# Side-chain replacements in a minibinder against the NUDIX protein YjhB

The starting design was an 86-residue helical minibinder, modelled with its second and third helices against ADP-ribose pyrophosphatase YjhB, a NUDIX-family protein from Piscibacillus halophilus. All structures and effects on binding were computed by prediction, and none was measured.

Target sequence: MHIRNSIKAIIIQNHHILLTKNNDGHEFYLCPGGGQDFAESFHETLKRECLEEAGAKVDAGELLFVREYIEDRDGKPGQHAVECYFHCHLLDSQLLEPTEPDKYQVDVEWVPFERLELIHMYPTKLKDYLLQYIKGEPSPVYLGNIN

Starting binder sequence: DKEKIDELISQLEEYKKNPKKGSLRAFMKVLYEIYLIVEKNATDKEKEESDKASDKAVKYFENNPEKFKKALDILIKILEEIKKRQ

Backbone model:
């Protein structure tokens, strides 16, 4: 079993945040991004995953958050990931067609700030930290094992 | 409130003068306060221009002082127009 690095993008334009819309029996939203490939830097992972999942060409900015995801499957070993969230800047405001949407991904959506409190995100507490960031309020970088 | 608008304009003028003065997160707080004023008081055209200028200000905060200053001038102009109507 391996600890995986997952690199996620926070992309903001026109007071909207770019999220993937997913459905596995219920609707949930994720920041675009995914697993780091062998021999990739974090910035290379961000550029590849944003283009693949959201059709978004980005440059990586500031590292905003690091969280752990440590899954407990009723006493069995589950998934274990370190997730790094970067502020990213769109290079082109027009999105391309996604080429590699995730298994449960049904759409790529610009979510306005006023809707952010109303949607379901994973990790669940991430939207509170996103709202703090958007407002320029202080927050920790290391979030711990949150879900 | 005219006093809050004057305070925000003053902060933007200080960032124009000294772009590396603060962190991006501190600057995001100024932008969020502007966003609240613009959402409440601005025309649809002003909101659209404010959104674009805010995005450019964040994008160029670290790496293009000329474009950063131009974005702040747009925000200042919008705040001044809102102030006239207060």

Binder helix 2 ran along the end of a target helix and the following loop, from Tyr133 to Ser139, and also reached target His15. Binder helix 3 met target Gln13, Asn14 and His15, where a strand gave way to a loop. Each variant was made from, and compared with, the parent sequence, meaning the best design up to that point. All replacements were in the binder.

## 1. p.Tyr32Phe + p.Tyr35Phe

Two helix 2 tyrosines lost their hydroxyl groups. Tyr32 had rested against target Ile134 and Lys135, and Tyr35 against target His15. The variant underperformed greatly in silico and could not be placed reliably on the target. Since both rings remained, at least one hydroxyl probably mattered, although the starting contacts did not show why.

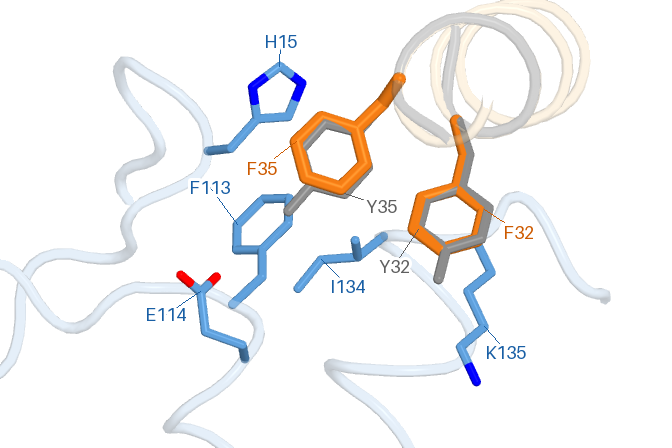
Replacements p.Tyr32Phe + p.Tyr35Phe, overlaid on the parent's pose near target His15, Phe113, Glu114, Ile134 and Lys135, with old side chains gray, new ones orange and target residues blue. The close-ups each come from a single predicted structure, whose polar contacts are dashed; some don't hold up in repeat predictions, and the text doesn't count them.

## 2. p.Tyr35Phe + p.Asp51Glu

Both original residues contacted target His15: Tyr35 lay against it, while Asp51 in helix 3 hydrogen-bonded to it and touched target Asn14. Computed binding fell steeply. No dependable binding mode emerged. The recurrence of Phe35 cast suspicion on the missing hydroxyl, but the longer acid at position 51 could also have contributed.

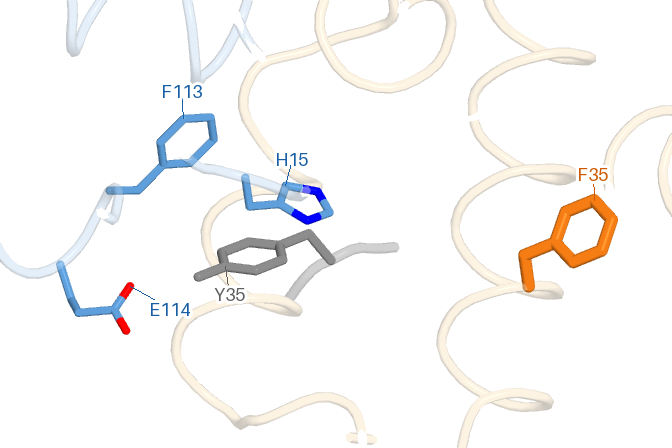
Replacement p.Tyr35Phe, overlaid on the parent's pose beside target His15, Phe113 and Glu114.

## 3. p.Arg25Tyr + p.Asp55Ser

Arg25 in helix 2 lay across target Tyr133 and Gly136, hydrogen-bonding to Ser139 and the Glu137 backbone. Asp55 in helix 3 met target Gln13 and hydrogen-bonded to the Asn14 backbone. The modelled interface deteriorated severely, leaving the binder's position uncertain. Tyrosine lacks arginine's charge and flexible reach, and serine is shorter than aspartate, so polar anchors may have been lost on both helices.

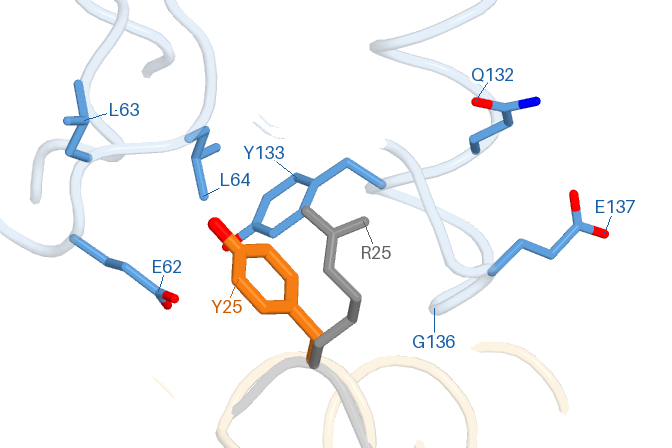
Replacement p.Arg25Tyr, overlaid on the parent's pose near target Glu62, Leu64, Tyr133, Gly136 and Glu137.

## 4. p.Lys29Met + p.Asp51Pro

Lys29 in helix 2 leaned on target Gly136, and Asp51 engaged target Asn14 and His15. With methionine and proline in their places, computed binding dropped sharply and no trustworthy complex was obtained. Proline cannot donate a backbone hydrogen bond and may have distorted helix 3, although the lost charge at position 29 was another possible cause.

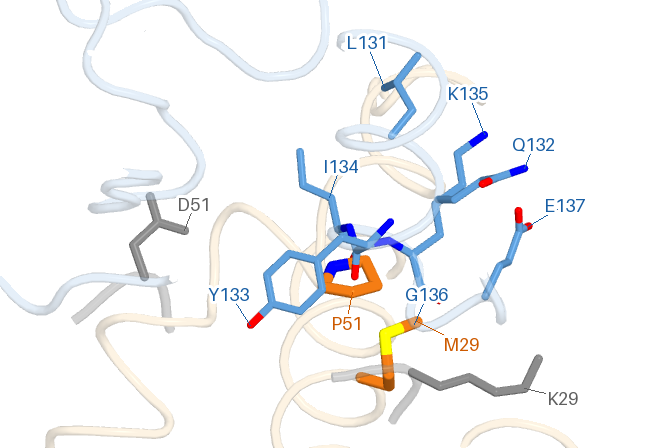
Replacements p.Lys29Met + p.Asp51Pro, overlaid on the parent's pose, with target residues Leu131 to Glu137 drawn.

## 5. p.Asp55Thr + p.Lys59Trp

In helix 3, Asp55 contacted target Gln13 and the Asn14 backbone, while Lys59 only grazed target His89 and Leu90. The variant performed about as well as the parent in silico and was not retained. Thr55 preserved the aspartate's contacts and added a hydrogen bond to Asn14, and Trp59 settled against His89. Both positions apparently tolerated change, but the extra contacts brought no net gain.

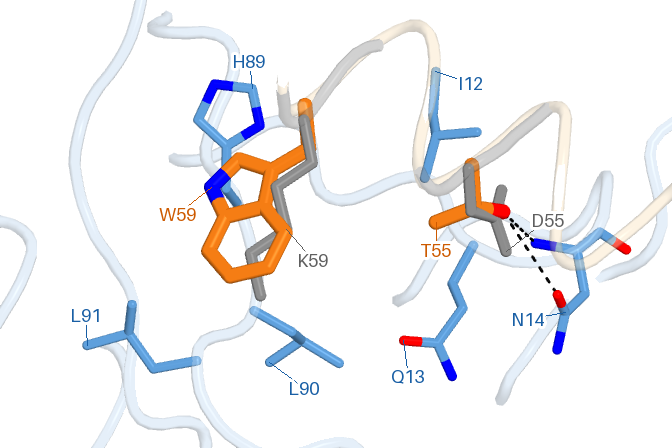
Replacements p.Asp55Thr + p.Lys59Trp beside target Gln13, Asn14, His89 and Leu90.

## 6. p.Asp51Glu + p.Lys52Arg

Neighbouring helix 3 side chains were lengthened without altering their charges. Asp51 had touched target Asn14 and hydrogen-bonded to His15, whereas Lys52 had merely brushed Asn14. Computed binding went down. Glu51 reached His15 without the hydrogen bond or the Asn14 contact, Arg52 found no lasting partner, and binder Tyr32 lost touch with target Ile134. A longer side chain at position 51 may have fitted poorly against the loop and shifted the binder.

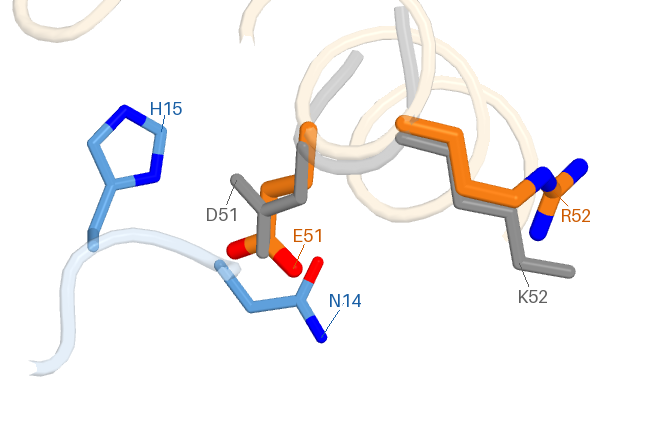
Replacements p.Asp51Glu + p.Lys52Arg facing target Asn14 and His15.

## 7. p.Leu24Val + p.Asp55Ser

Leu24 in helix 2 made glancing contact with target Glu62 and Tyr133, and Asp55 held target Gln13 and Asn14. This combination underperformed the parent in silico. Its placement was too uncertain to assign contacts. Serine may have filled position 55 less well than aspartate or threonine, or the shorter, β-branched valine may have suited helix 2 poorly.

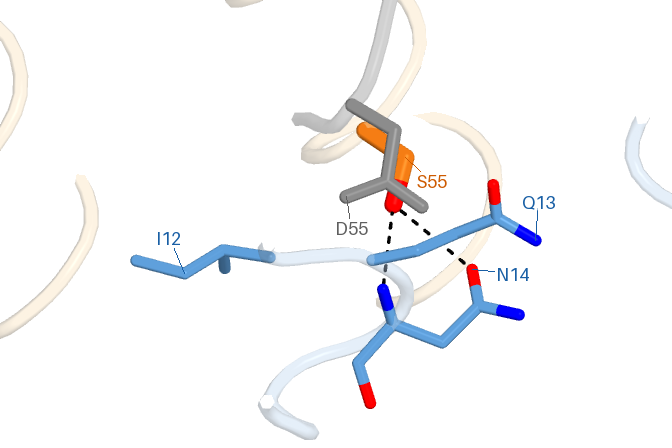
Replacement p.Asp55Ser near target Ile12, Gln13 and Asn14.

## 8. p.Lys29Arg + p.Ile74Glu

Lys29 touched target Gly136, while Ile74 in helix 4 had no persistent contact with the target. The modelled interface improved, and this variant became the parent sequence.

Arg29 kept the Gly136 contact, hydrogen-bonded to the target Lys135 backbone and formed a salt bridge with Glu137. Binder Leu24 also closed onto target Glu62, while Glu74 stayed clear of the interface. A guanidinium group suits the exposed carbonyls at a helix end, but an indirect effect of Glu74 could also have explained the gain.

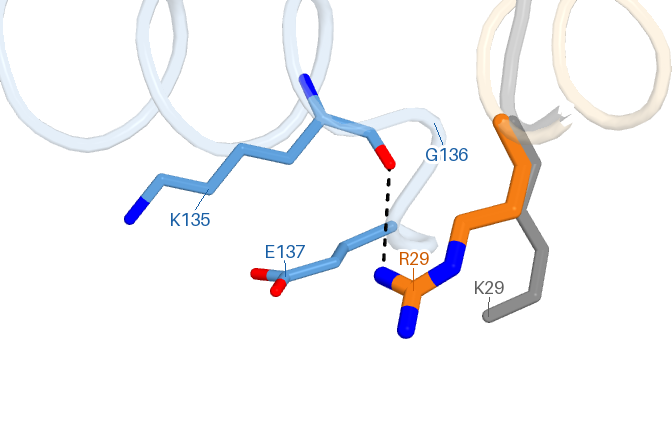
Replacement p.Lys29Arg beside target Lys135, Gly136 and Glu137.

## 9. p.Ser23Pro + p.Lys59Tyr

Ser23 sat in the loop before helix 2, without a regular target partner, and Lys59 now lay against target His89. The variant outperformed its parent in silico, and both replacements were carried forward. Tyr59 maintained the His89 contact, while Pro23 remained off the interface. Proline may have stiffened the loop, or tyrosine may have matched the histidine ring better. Aromaticity was no guarantee, since the Trp59 variant had brought no gain.

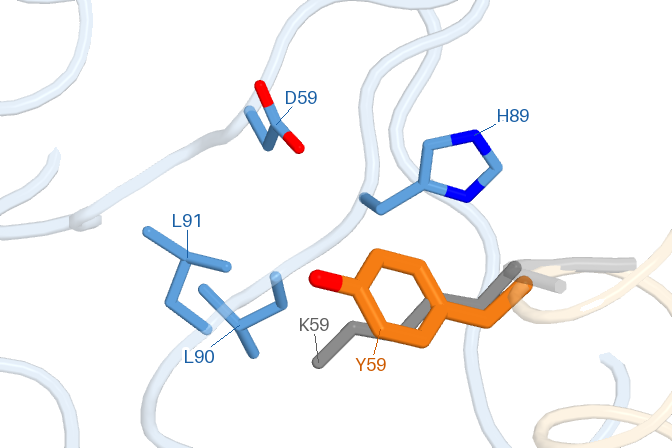
Replacement p.Lys59Tyr in the binder, near target Asp59, His89, Leu90 and Leu91.

## 10. p.Asp51Ala

Asp51, which touched target Asn14 and hydrogen-bonded to His15, was replaced alone. Computed binding went up, making this the new parent sequence. Ala51 kept only the Asn14 contact, so the hydrogen bond was dispensable in the model. Alanine favors helices and avoids the cost of partly burying a carboxylate. A preference for a small, helix-compatible residue would also fit the earlier Glu51 and Pro51 results.

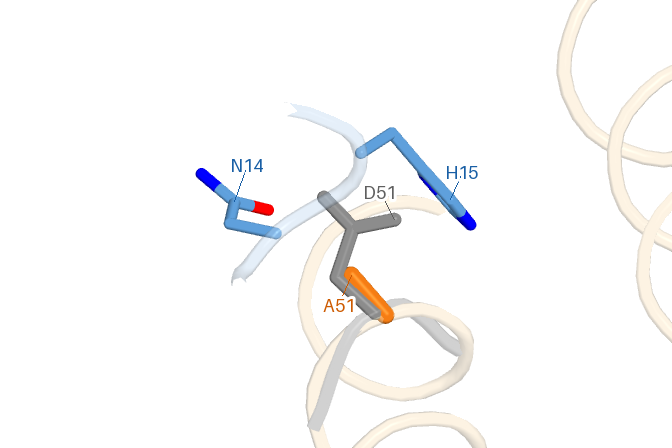
Replacement p.Asp51Ala facing target Asn14 and His15.

## 11. p.Arg29Lys + p.Asn64Asp

Arg29 engaged target Gly136, the Lys135 backbone and the Glu137 carboxylate, whereas Asn64 lay in a binder loop without stable target contacts. Computed binding was essentially unchanged, and the parent was kept. Lys29 retained only the Gly136 contact, Asp64 gained none, and binder Leu24 drew away from target Glu62. Arginine's polar bonds therefore seemed to matter little, unless Asp64 compensated for them.

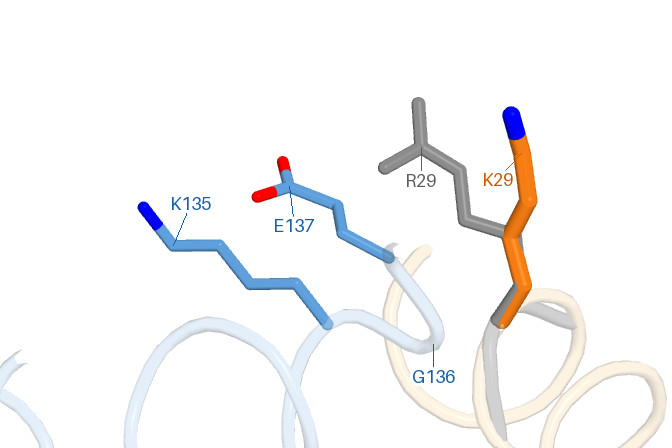
Replacement p.Arg29Lys, from the two-replacement variant, near target Lys135, Gly136 and Glu137.

## 12. p.Arg29Lys

Here lysine alone replaced the arginine that bridged target Lys135, Gly136 and Glu137. The modelled interface held level, so Arg29 stayed. Lys29 again touched only Gly136, with no second replacement to compensate. Either basic residue apparently sufficed in this background, which cautioned against crediting the gain in variant 8 to the salt bridge.

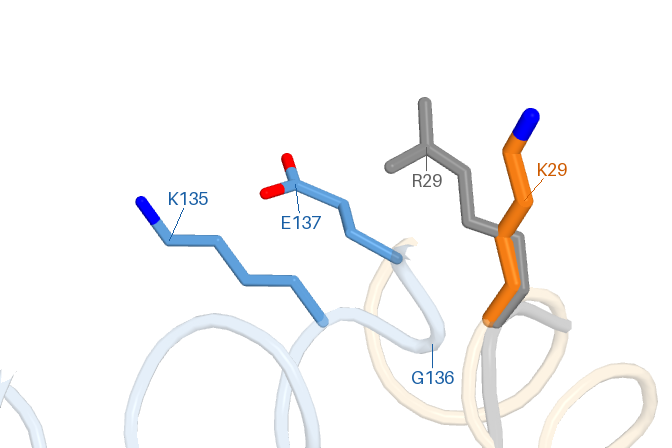
The single replacement p.Arg29Lys near target Lys135, Gly136 and Glu137.

## 13. p.Ala51Arg + p.Asp55Pro

Ala51 rested on target Asn14, and Asp55, a helical turn further along, contacted Gln13 and the Asn14 backbone. The result was a large loss in computed binding, with no credible docked arrangement. Arginine probably crowded a site that suited alanine, while proline removed a hydrogen-bonding side chain and could have bent helix 3. Either might have been enough.

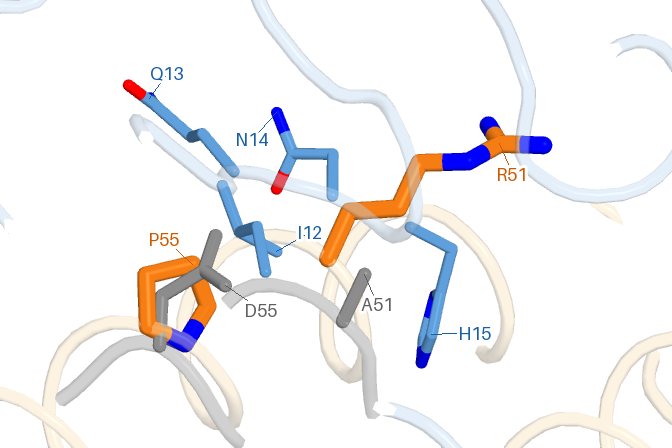
Replacements p.Ala51Arg + p.Asp55Pro near target Ile12, Gln13, Asn14 and His15.

## 14. p.Arg25Glu + p.Tyr35Leu

Arg25 spanned target Tyr133, Gly136, Glu137 and Ser139. In this parent, Tyr35 contacted target Phe113 as well as His15 and hydrogen-bonded to Glu114. The variant underperformed by a wide margin in silico.

Glu25 only skimmed Gly136, and Leu35 kept just His15. An acid at position 25 could not donate arginine's hydrogen bonds and may have been repelled by target Glu137. Leucine, like phenylalanine before it, had no hydroxyl to offer Glu114.

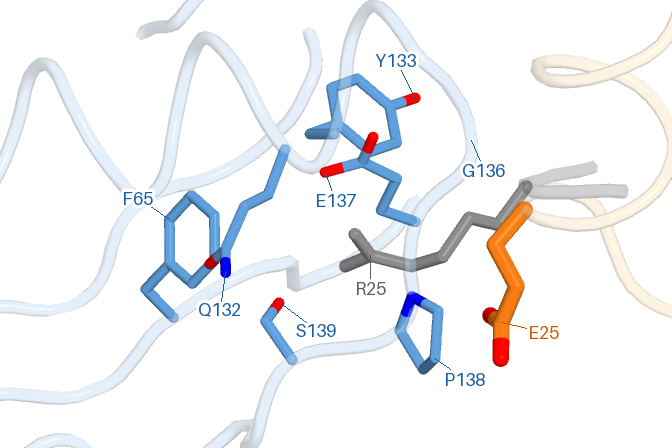
Replacement p.Arg25Glu near target Tyr133, Gly136, Glu137 and Ser139.

## 15. p.Arg29Met + p.Tyr35Leu

Arg29 contacted target Lys135 to Glu137, and Tyr35 linked target His15, Phe113 and Glu114. Marked deterioration of the modelled interface followed. Met29 touched only Gly136, Leu35 only His15, and binder Leu24 lost target Glu62. Because lysine had given up the same position 29 contacts harmlessly, losing Tyr35 was the likelier cause, though methionine's lack of charge could have added to it.

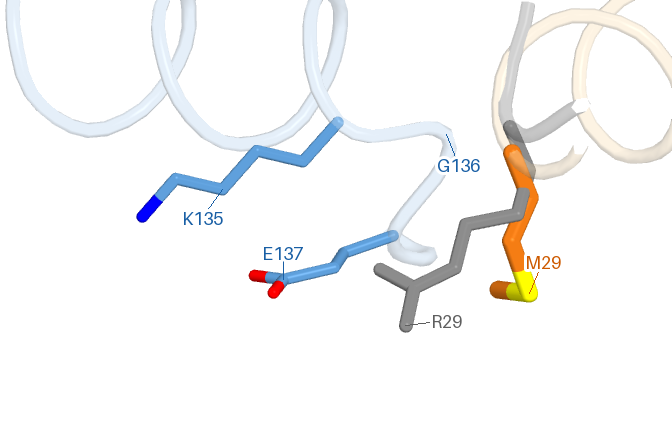
Replacement p.Arg29Met beside target Lys135, Gly136 and Glu137.

## 16. p.Leu24Met + p.Ser54Ala

Leu24 lay against target Glu62, and Ser54 in helix 3 made marginal contact with target His15. Computed binding rose, and both replacements were kept. Met24 lightly touched target Glu62, His87 and Tyr133, while Ala54 had no consistent partner. These contacts did not explain the gain. Methionine's flexibility or alanine's helix preference may have helped.

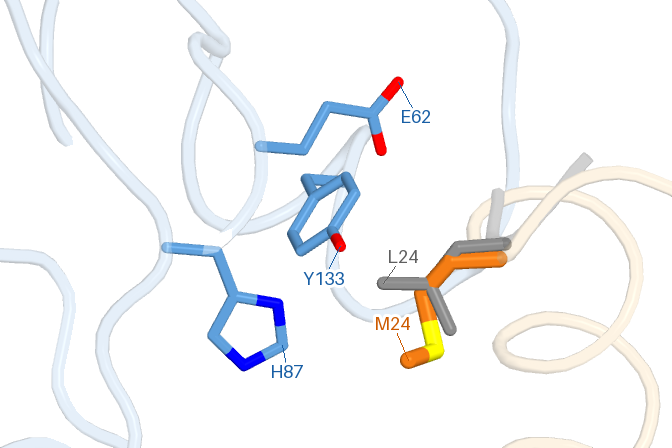
Replacement p.Leu24Met near target Glu62, His87 and Tyr133.

## The resulting design

Variant 16 was the best overall and far outperformed the starting design in silico, with a confidently predicted interface. It carried p.Ser23Pro + p.Leu24Met + p.Lys29Arg + p.Asp51Ala + p.Ser54Ala + p.Lys59Tyr + p.Ile74Glu.

Final binder sequence: DKEKIDELISQLEEYKKNPKKGPMRAFMRVLYEIYLIVEKNATDKEKEESAKAADKAVYYFENNPEKFKKALDELIKILEEIKKRQ

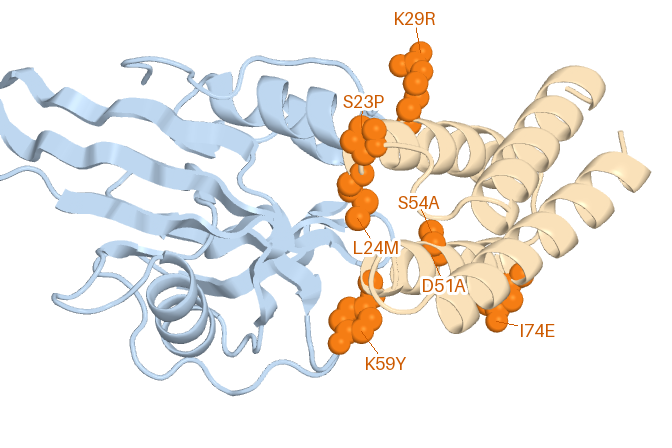
The final complex, with the target pale blue, the binder pale orange and side chains differing from the start shown as orange spheres.

## What the predictions favored for this target

Along binder helix 2, the predictions favored Arg25, lying over target Tyr133 and Gly136 and donating a hydrogen bond to the Glu137 backbone. They also favored Tyr35, with its ring against target His15 and Phe113 and its hydroxyl bonded to Glu114. Every variant that replaced either residue fared far worse, though always with a second replacement present. Between them, Met28 covered target Tyr133 and Tyr32 covered Ile134 and Lys135; neither was tested alone. Position 29 accepted arginine or lysine, and in the final model Arg29 retained only its contact with target Gly136.

Along helix 3, the clearest preference was for small, uncharged Ala51 against target Asn14, the only gain traced to a single replacement. Position 55 suited a side chain able to meet target Gln13 and hydrogen-bond to the Asn14 backbone, namely aspartate or possibly threonine. Tyr59 fitted against target His89, although its gain was shared with Pro23.

The predictions argued against proline within helix 3, long charged residues at position 51, serine at 55, tyrosine or an acid at 25, methionine at 29 and loss of the Tyr35 hydroxyl, all on evidence from paired replacements. Extra hydrogen bonds and salt bridges did not reliably raise computed binding.